The target is a nuclear transport factor 2 family protein from Alphaproteobacteria.

Target sequence: MVLERWHNFVKTKDASILDSLISEDAVFYSPVVHTPQRGDKITKTYLKAAAEVLFGNSFKYINEIHKDNHAICEFECKLDNIYINGIDIISWDNNKIITFKVMVRPLKGMLLLKDKMASILVNK

Starting binder sequence: SEEDLEQLNAYMMIQLSFLEARFGAEFDDEDTRVHREVKEAAQAVMESPNLDGMPEELLGVVRRGRARANHPEFQELLDDFIGILERFIQ

Backbone model:
């Protein structure tokens, strides 16, 4: 199912999973960027970068609640020994993710996440 | 490449959002207009089916914005964008 495939991506970081999992019309809601980021390409760009930054040895989902085609998945991790706690709010249709929203706390953790994401995305 | 351009657009959106959150209260009217124009130009690239000339057009918008921006932190960020876009187009 969608959540199972998402957890498989989190575990493996296999980008090919995103190719079949993310809807062409997906919208990504960043904890930093206010404007919704529309489309499968930009959504996958954010999610691949997040996988490089967040999905290390300390990353874990600690609570999950889902109903119908929606899930709220709470996670924890540490980046450079800085605590990060957040939630992924995921919705899907026809077995493909159509929205992915991320919220993060505390401020120090969010700022570090922003810097790590920006660094990955500009590396040329 | 298209993937590289998507990464650059995500980078620009992140940095513009952080700049506004951190320094937006210090923006004058011109800074506010420039910020909106650069953000809209980056979004247009993301949404376009045809990328021909789009990185060059985006660079033009950023350069014109750089000439108009007054806030020093915004000016610094726009200089960063110019450098990255010039390397990308090369």
């Amino acid at each position: 199912m969608v959540l199972e495939r998402w957890h498989n991506f989190v575990k493996t970081k296999d980008a090919s999973i995103l190719d079949s999992l993310i809807s062409e019309d997906a919208v990504f809601y960043s904890p930093v960027v206010h404007t919704p980021q529309r489309g499968d390409k930009i959504t996958k760009t954010y999610l691949k970068a997040a996988a490089e930054v967040l999905f290390g040895n300390s990353f874990k989902y600690i609570n999950e609640i889902h109903k119908d085609n929606h899930a709220i998945c709470e996670f924890e991790c540490k980046l450079d020994n800085i605590y990060i706690n957040g939630i992924d709010i995921i919705s899907w249709d026809n077995n493909k993710i159509i929205t992915f929203k991320v919220m993060v706390r505390p401020l120090k953790g969010m700022l570090l996440l922003k810097d790590k994401m920006a660094s990955i995305l500009v590396n040329k | 490449s298209e993937e590289d351009l998507e990464q650059l657009n995500a980078y620009m959106m992140i940095q513009l959002s952080f700049l506004e959150a951190r320094f937006g209260a210090e923006f004058d009217d011109e800074d506010t207009r420039v910020h909106r124009e650069v953000k809209e130009a980056a979004q247009a690239v993301m949404e376009s089916p045809n990328l021909d000339g789009m990185p060059e057009e985006l660079l033009g918008v950023v350069r014109r914005g750089r000439a108009r921006a007054n806030h020093p932190e915004f000016q610094e960020l726009l200089d960063d964008f110019i450098g990255i876009l010039e390397r990308f187009i090369q």

All structures and binding effects described here come from computation, and none is an experimental measurement.

The first mutant carries L5F, at a leucine in the binder's first helix that has no stable contact with the target. It ranks far lower than the starting design, which remains the running best. The mutant cannot be placed on the target with confidence, so there are no contacts to explain the drop.

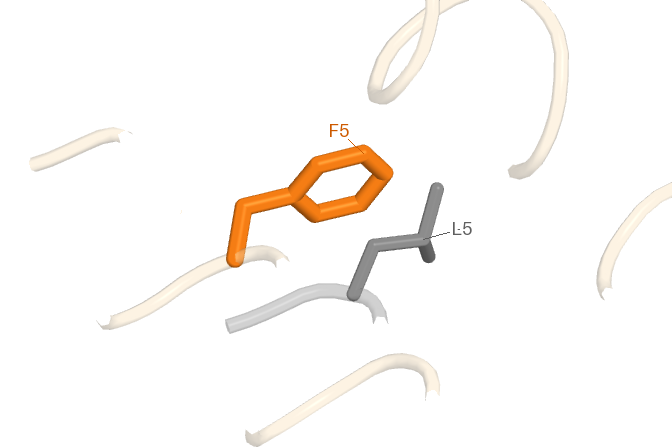
L5F, with the old side chain in gray and the new one in orange; target residues, blue in the close-ups, are too distant to appear here. In every panel, a dashed line is a polar contact in that particular model; some don't hold up in repeat predictions, and the text doesn't count them.

S17M replaces a serine farther along the first helix that rests against the target's loop residues V32 and V33. Predicted binding is greatly reduced. Again no reliable bound structure emerges. Methionine may fit poorly where serine sits close to the loop, but this is only an inference.

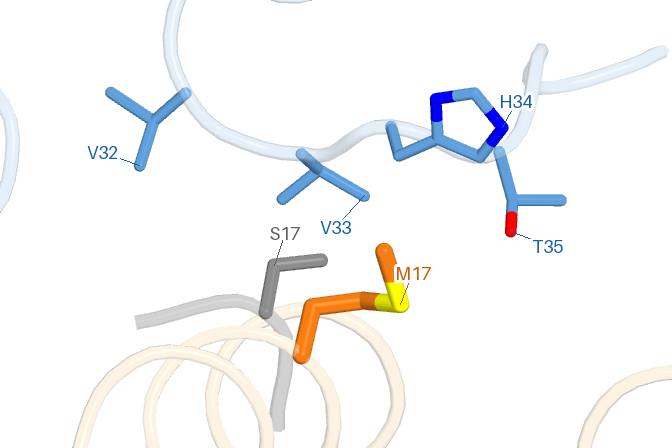
S17M beside target residues V32, V33, H34 and T35.

E2D shortens an acidic side chain near the start of the first helix, where the glutamate forms a salt bridge with the target's K41. The mutant ranks about level with the starting design and is not kept. Aspartate makes no lasting target contact, and a salt bridge between binder D4 and target K124 also disappears. These ion pairs seem to contribute little here, as is common for charges exposed to water.

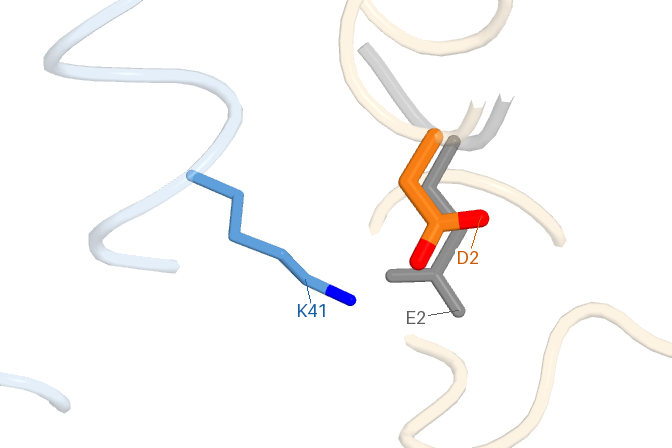
E2D and the target's K41.

E6M changes a first-helix glutamate that lies against the target's K41 without forming a salt bridge. Computed binding goes up sharply, and the mutant becomes the running best. Methionine keeps the contact with K41 and also reaches I42 and T45 on the same target helix, although binder D4 loses its salt bridge to target K124. A flexible nonpolar side chain probably suits this patch because it can cover the isoleucine and the hydrocarbon parts of lysine and threonine without burying a charge.

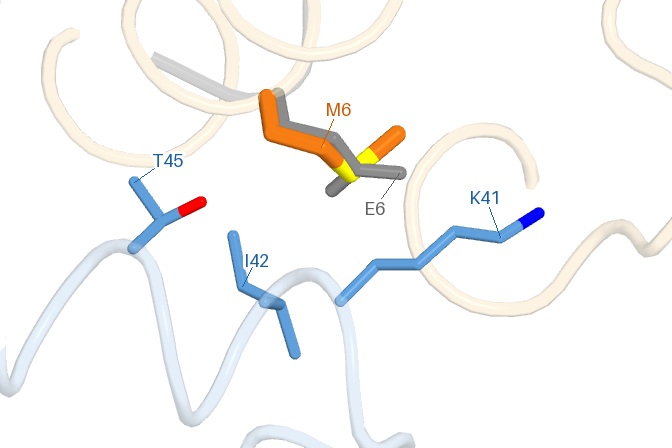
E6M with target residues K41, I42 and T45.

On this background, D4R reverses the charge of a first-helix residue that now only grazes K124, the last residue of the target. Predicted binding is improved, and D4R is carried forward. The arginine lies against K124, and binder L8 comes into contact with target V122. The gain probably reflects the longer reach of arginine, since charge pairing with the lysine side chain would favor aspartate.

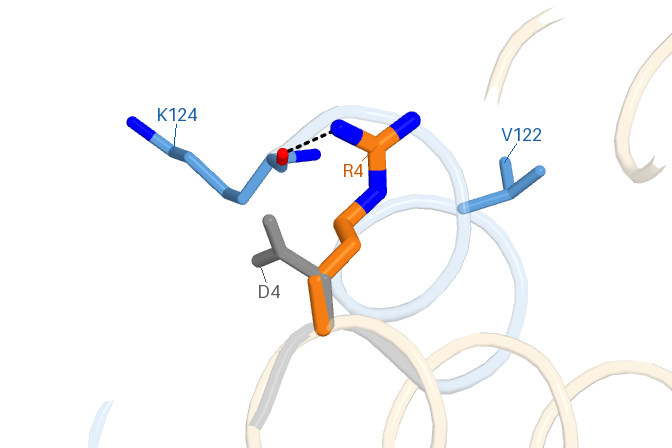
D4R near target residues V122 and K124.

E3R+M13Q alters two first-helix residues: E3, which forms a salt bridge with target K48, and M13, which touches target V33. Predicted binding is essentially unchanged, and neither substitution is kept. R3 makes no steady target contact, while Q13 still touches V33 and adds a hydrogen bond to target Q37. Binder M6 also loses contact with target T45. The gains and losses may cancel, or each may simply be small.

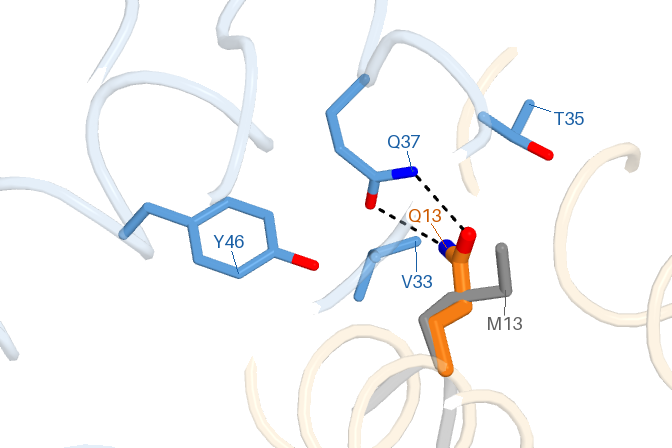
M13Q among target residues V33, T35, Q37 and Y46.

K39R exchanges one basic residue for another in the binder's second helix, where the lysine just brushes target T35. Computed binding holds steady, and the running best stands. Arginine makes the same marginal contact, which suggests that this position lies at the fringe of the interface.

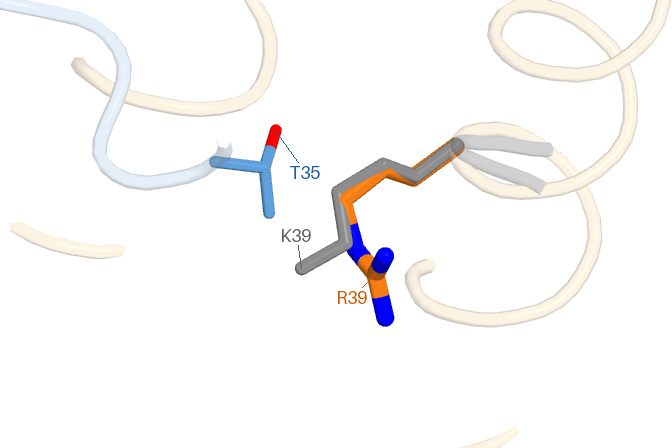
K39R and the target's T35.

F18M replaces a first-helix phenylalanine that packs against the target's L111 and K114. The mutant ranks alongside the running best and is set aside. Methionine stays against K114 and trades L111 for target V32. The aromatic ring appears to be dispensable, with one set of nonpolar contacts serving about as well as the other.

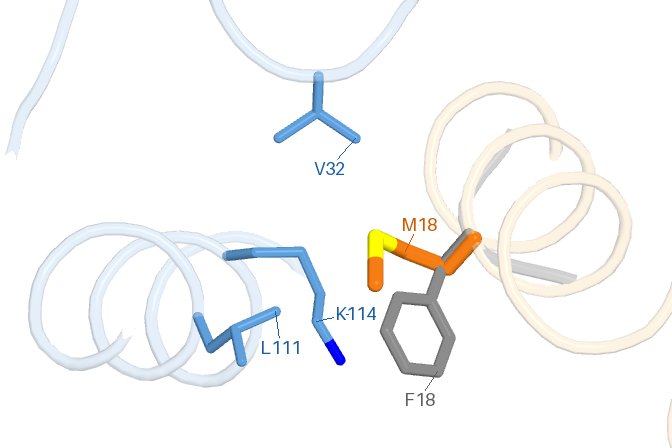
F18M with target residues V32, L111 and K114.

F18D+I84H changes the same phenylalanine, again starting from its contacts with target L111 and K114, together with a fourth-helix isoleucine that touches target V122. This mutant ranks higher and becomes the running best. D18 lies against K114 and forms a salt bridge with it, while H84 keeps the V122 contact. Elsewhere, binder Q7 gains contact with target K124, and binder L8 parts from V122. Pairing an acid with the lysine is a plausible source of the gain, but the substitutions arrive together and neither can be credited alone.

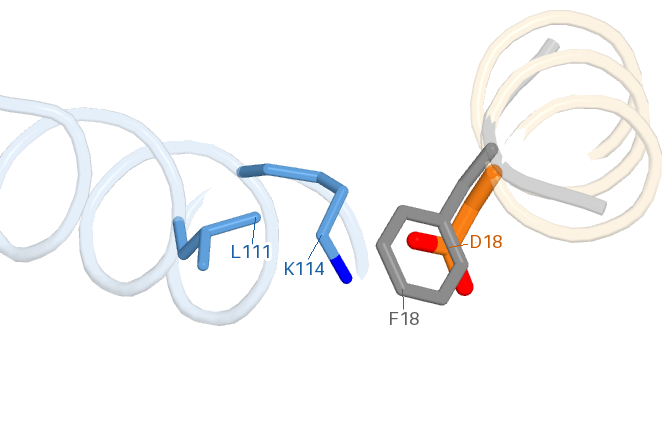
F18D beside target residues L111 and K114.

K39I+S48A combines a substitution at the binder lysine that skims target T35 with one at a binder loop serine that has no regular target contact. There is no appreciable change in predicted binding, and the pair is dropped. I39 no longer reaches T35, and A48 makes only a glancing contact with target K41. Both positions seem too peripheral to matter much.

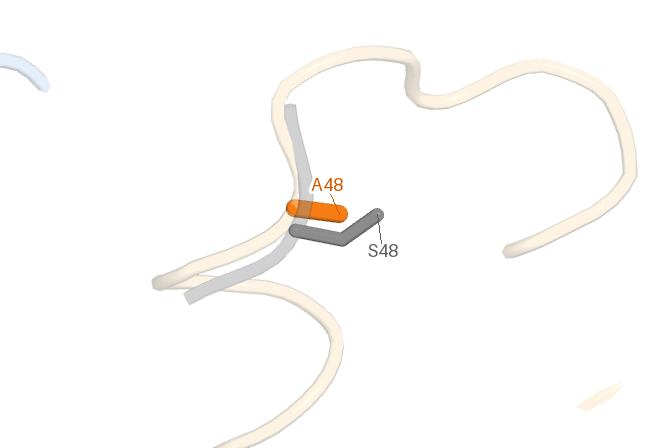
S48A in the binder, with no target residue near enough to be drawn.

L5F+M6F places phenylalanines side by side in the first helix. L5 makes no consistent target contact, whereas M6 covers the target's K41, I42 and T45. The mutant ranks about the same as the running best, which is retained. F5 stays clear of the target, and F6 covers the same patch as methionine, suggesting that either large nonpolar side chain can serve there. The heavy penalty of L5F in the starting design does not recur, and the contacts do not explain this dependence on context.

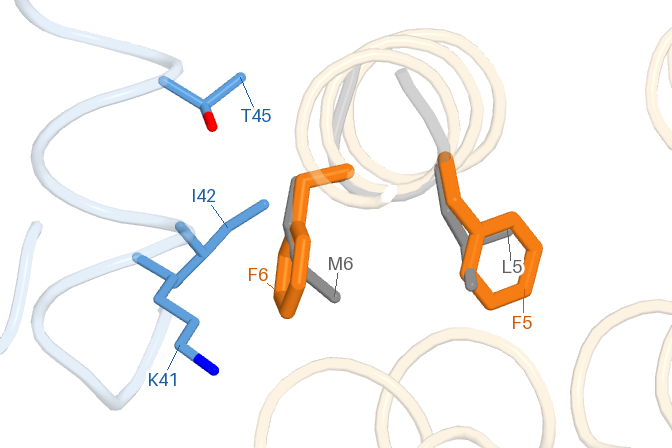
L5F+M6F with target residues K41, I42 and T45.

S48A is next tested alone, at the binder loop serine that lacks a stable target partner. Computed binding stays about where it was, so the serine remains. As before, alanine only grazes target K41, probably burying too little surface to make a difference.

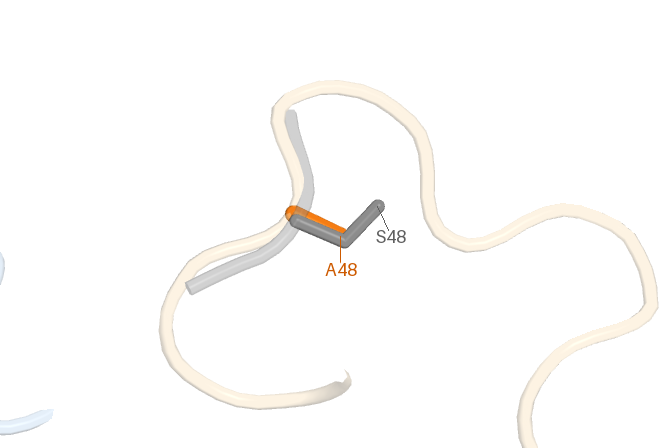
S48A on its own, with no target residue within drawing range.

A25E introduces a charge late in the binder's first helix, at an alanine with no persistent target contact. Predicted binding is effectively unchanged, and the substitution is not adopted. The glutamate finds no partner either. Binder Q7 loses its contact with target K124, apparently at little cost.

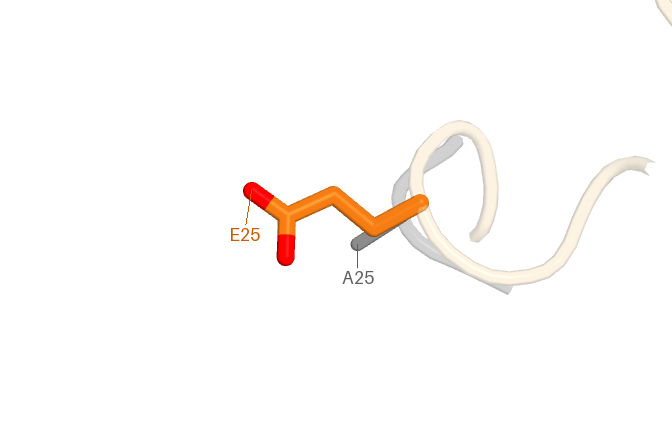
A25E, with no target residue close enough to be shown.

S17F+H84M replaces the binder serine that sits against target V32 and V33 and the histidine that touches target V122. The mutant ranks roughly level with the running best and does not displace it. F17 lies along target V33, H34 and T35, M84 keeps the V122 contact, and binder I14 gains contact with V33. Size alone therefore seems not to bar a residue from position 17. The flat ring may find room along the loop, although a compensating effect of H84M cannot be excluded.

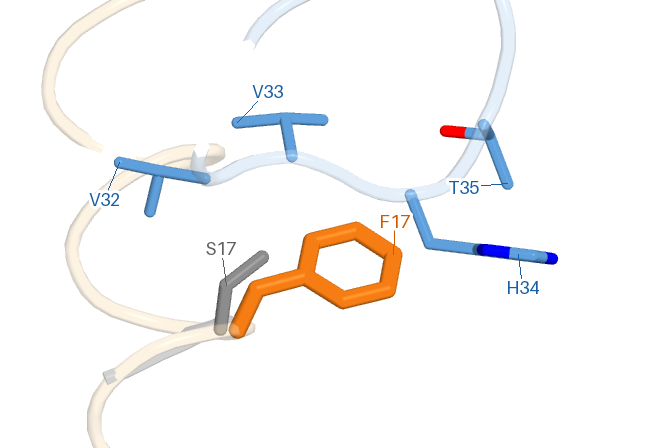
S17F beside target residues V32, V33, H34 and T35.

S17L puts a branched aliphatic side chain in place of that same serine, next to target V32 and V33. Computed binding goes down steeply. Leucine touches only V33, giving up V32 without reaching H34 and T35 as phenylalanine does. Taken with S17M, this suggests a site sensitive to shape, where added bulk is costly unless it can settle along the target loop.

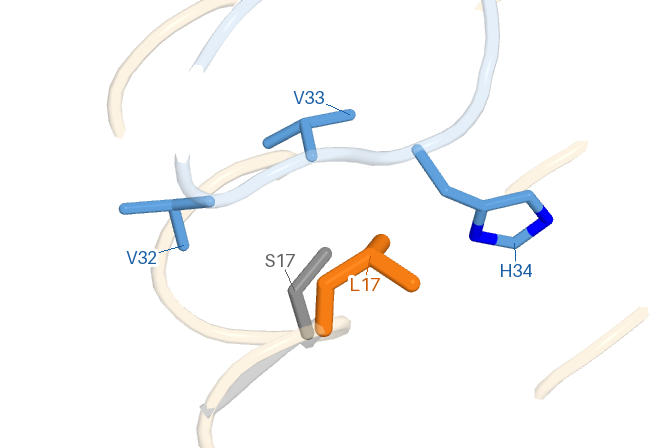
S17L with target residues V32, V33 and H34.

M13Y brings an aromatic ring to the first-helix position where methionine contacts target V33. Predicted binding is much the same, and methionine is retained. Tyrosine keeps V33 and extends to target T35 and Q37. The broader contact brings no evident benefit, perhaps because covering these polar loop residues also costs them contact with water.

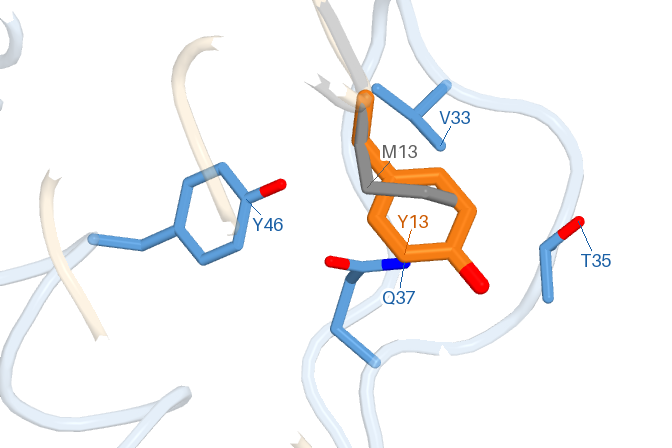
M13Y among target residues V33, T35, Q37 and Y46.

E2L+E3R replaces both binder glutamates that form salt bridges at the start of the first helix, E2 with target K41 and E3 with target K48. The mutant ranks lower. L2 rests against K41 but cannot pair with its charge, and R3 has no stable partner. Binder R4 also loses a hydrogen bond to the backbone of target K124, and binder Q7 loses contact with target T45 and K124. Earlier mutants give up one salt bridge or the other without penalty, so the likely difficulty is removing both acids, and adding a positive charge, beside the target's lysines.

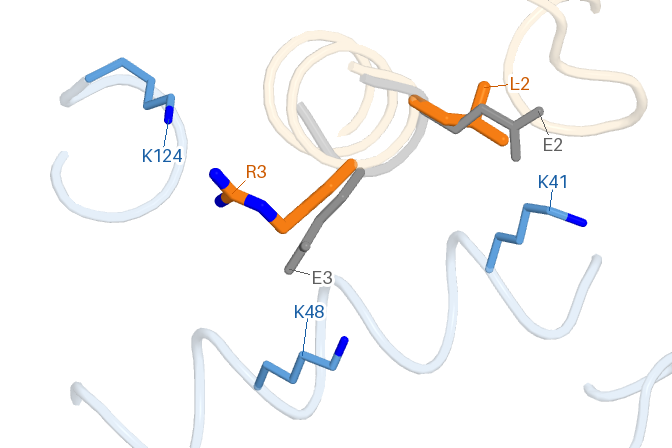
E2L+E3R with target residues K41, K48 and K124.

R4D+I14W restores the starting aspartate at position 4 and enlarges a residue in the middle of the first helix. In the running best, R4 lies against target K124 and hydrogen bonds to the backbone of L121, V122 and K124, while I14 touches target Y46 and K114. Predicted binding is severely reduced.

D4 makes no steady target contact. W14 spreads across target V32, V33, Y46, K114, M117, A118 and L121 and hydrogen bonds to the K114 backbone. Binder Q7 exchanges its K124 contact for hydrogen bonds to the backbone of target I120, L121 and N123, and binder M6 loses target I42 and T45. Tryptophan may wedge the helix out of position despite its many contacts, but undoing the favorable D4R probably contributes too.

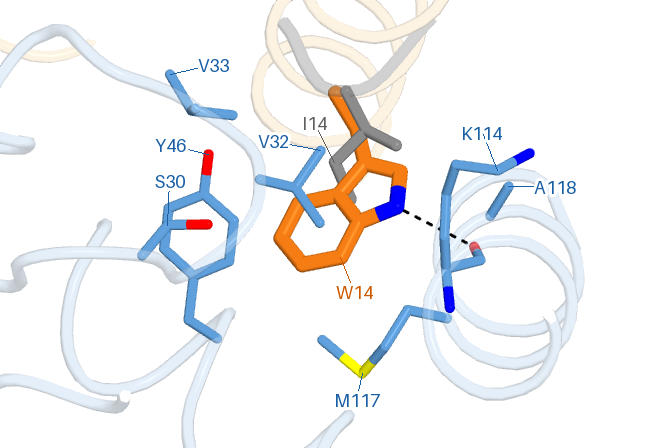
I14W surrounded by target residues S30, V32, V33, Y46, K114, M117 and A118.

Q7K+M13L changes a first-helix glutamine that contacts target T45, L121 and K124, along with the methionine next to target V33. Computed binding goes down. L13 keeps V33 and K7 keeps T45 and L121, but K7 does not touch K124, and binder R4 loses its hydrogen bonds to the target backbone. Binder Q43 gains contact with target T35. Since position 13 accepts other side chains, a lysine close to binder R4 and target K124, both positive, is the likelier cause, though it is not tested alone.

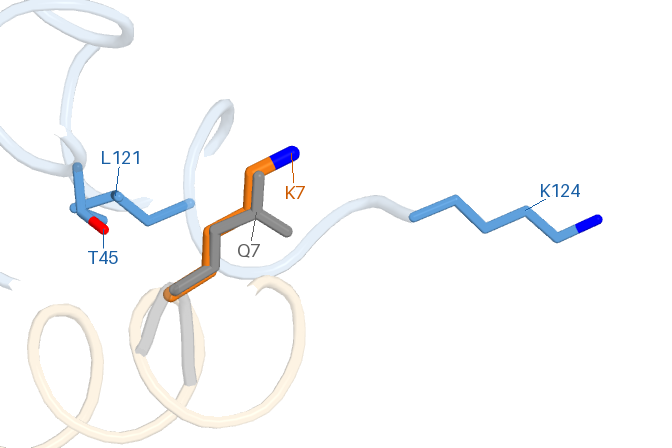
Q7K with target residues T45, L121 and K124.

The best design overall is D4R+E6M+F18D+I84H, which ranks far higher than the starting design and has a confidently predicted interface.

Final binder sequence: SEERLMQLNAYMMIQLSDLEARFGAEFDDEDTRVHREVKEAAQAVMESPNLDGMPEELLGVVRRGRARANHPEFQELLDDFIGHLERFIQ

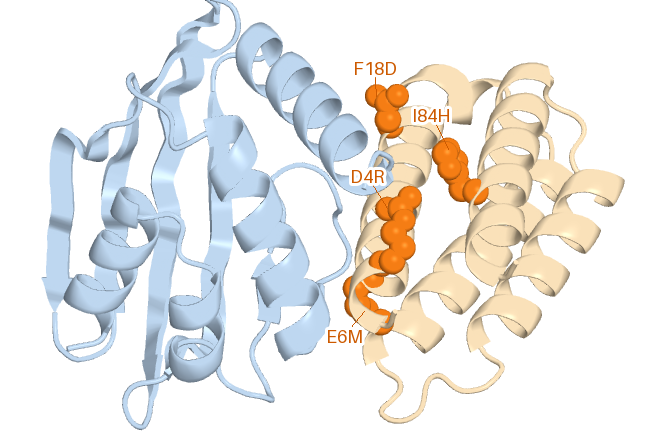
The final complex, with the target in pale blue, the binder in pale orange and the side chains of D4R+E6M+F18D+I84H as orange spheres.

The predictions favor a binder whose first helix carries most of the interface. The clearest preference is for a large nonpolar side chain at position 6, methionine or perhaps phenylalanine, over the target's K41, I42 and T45. Arginine is favored over aspartate at position 4, where it can reach the backbone at the target's C terminus. Aspartate at 18, paired with target K114, is favored in combination with histidine at 84, against target V122. Around these, the best design keeps Q7, A10, Y11 and I14 against the target's helices, M46 against target Q37 and I42, and a small serine at 17 beside target V32 and V33.

The predictions argue against leucine or methionine at binder position 17 and against removing both acids at positions 2 and 3. Tryptophan at 14 and lysine at 7 are also suspect, though each appears only alongside another substitution, and phenylalanine at 5 is a risk that depends on context. Binder positions 13, 25, 39 and 48 offer no predicted gain with the residues tried. Against this target, a side chain that matches the local shape and charge while preserving its neighbors' contacts is expected to do more for binding than one that simply touches more residues.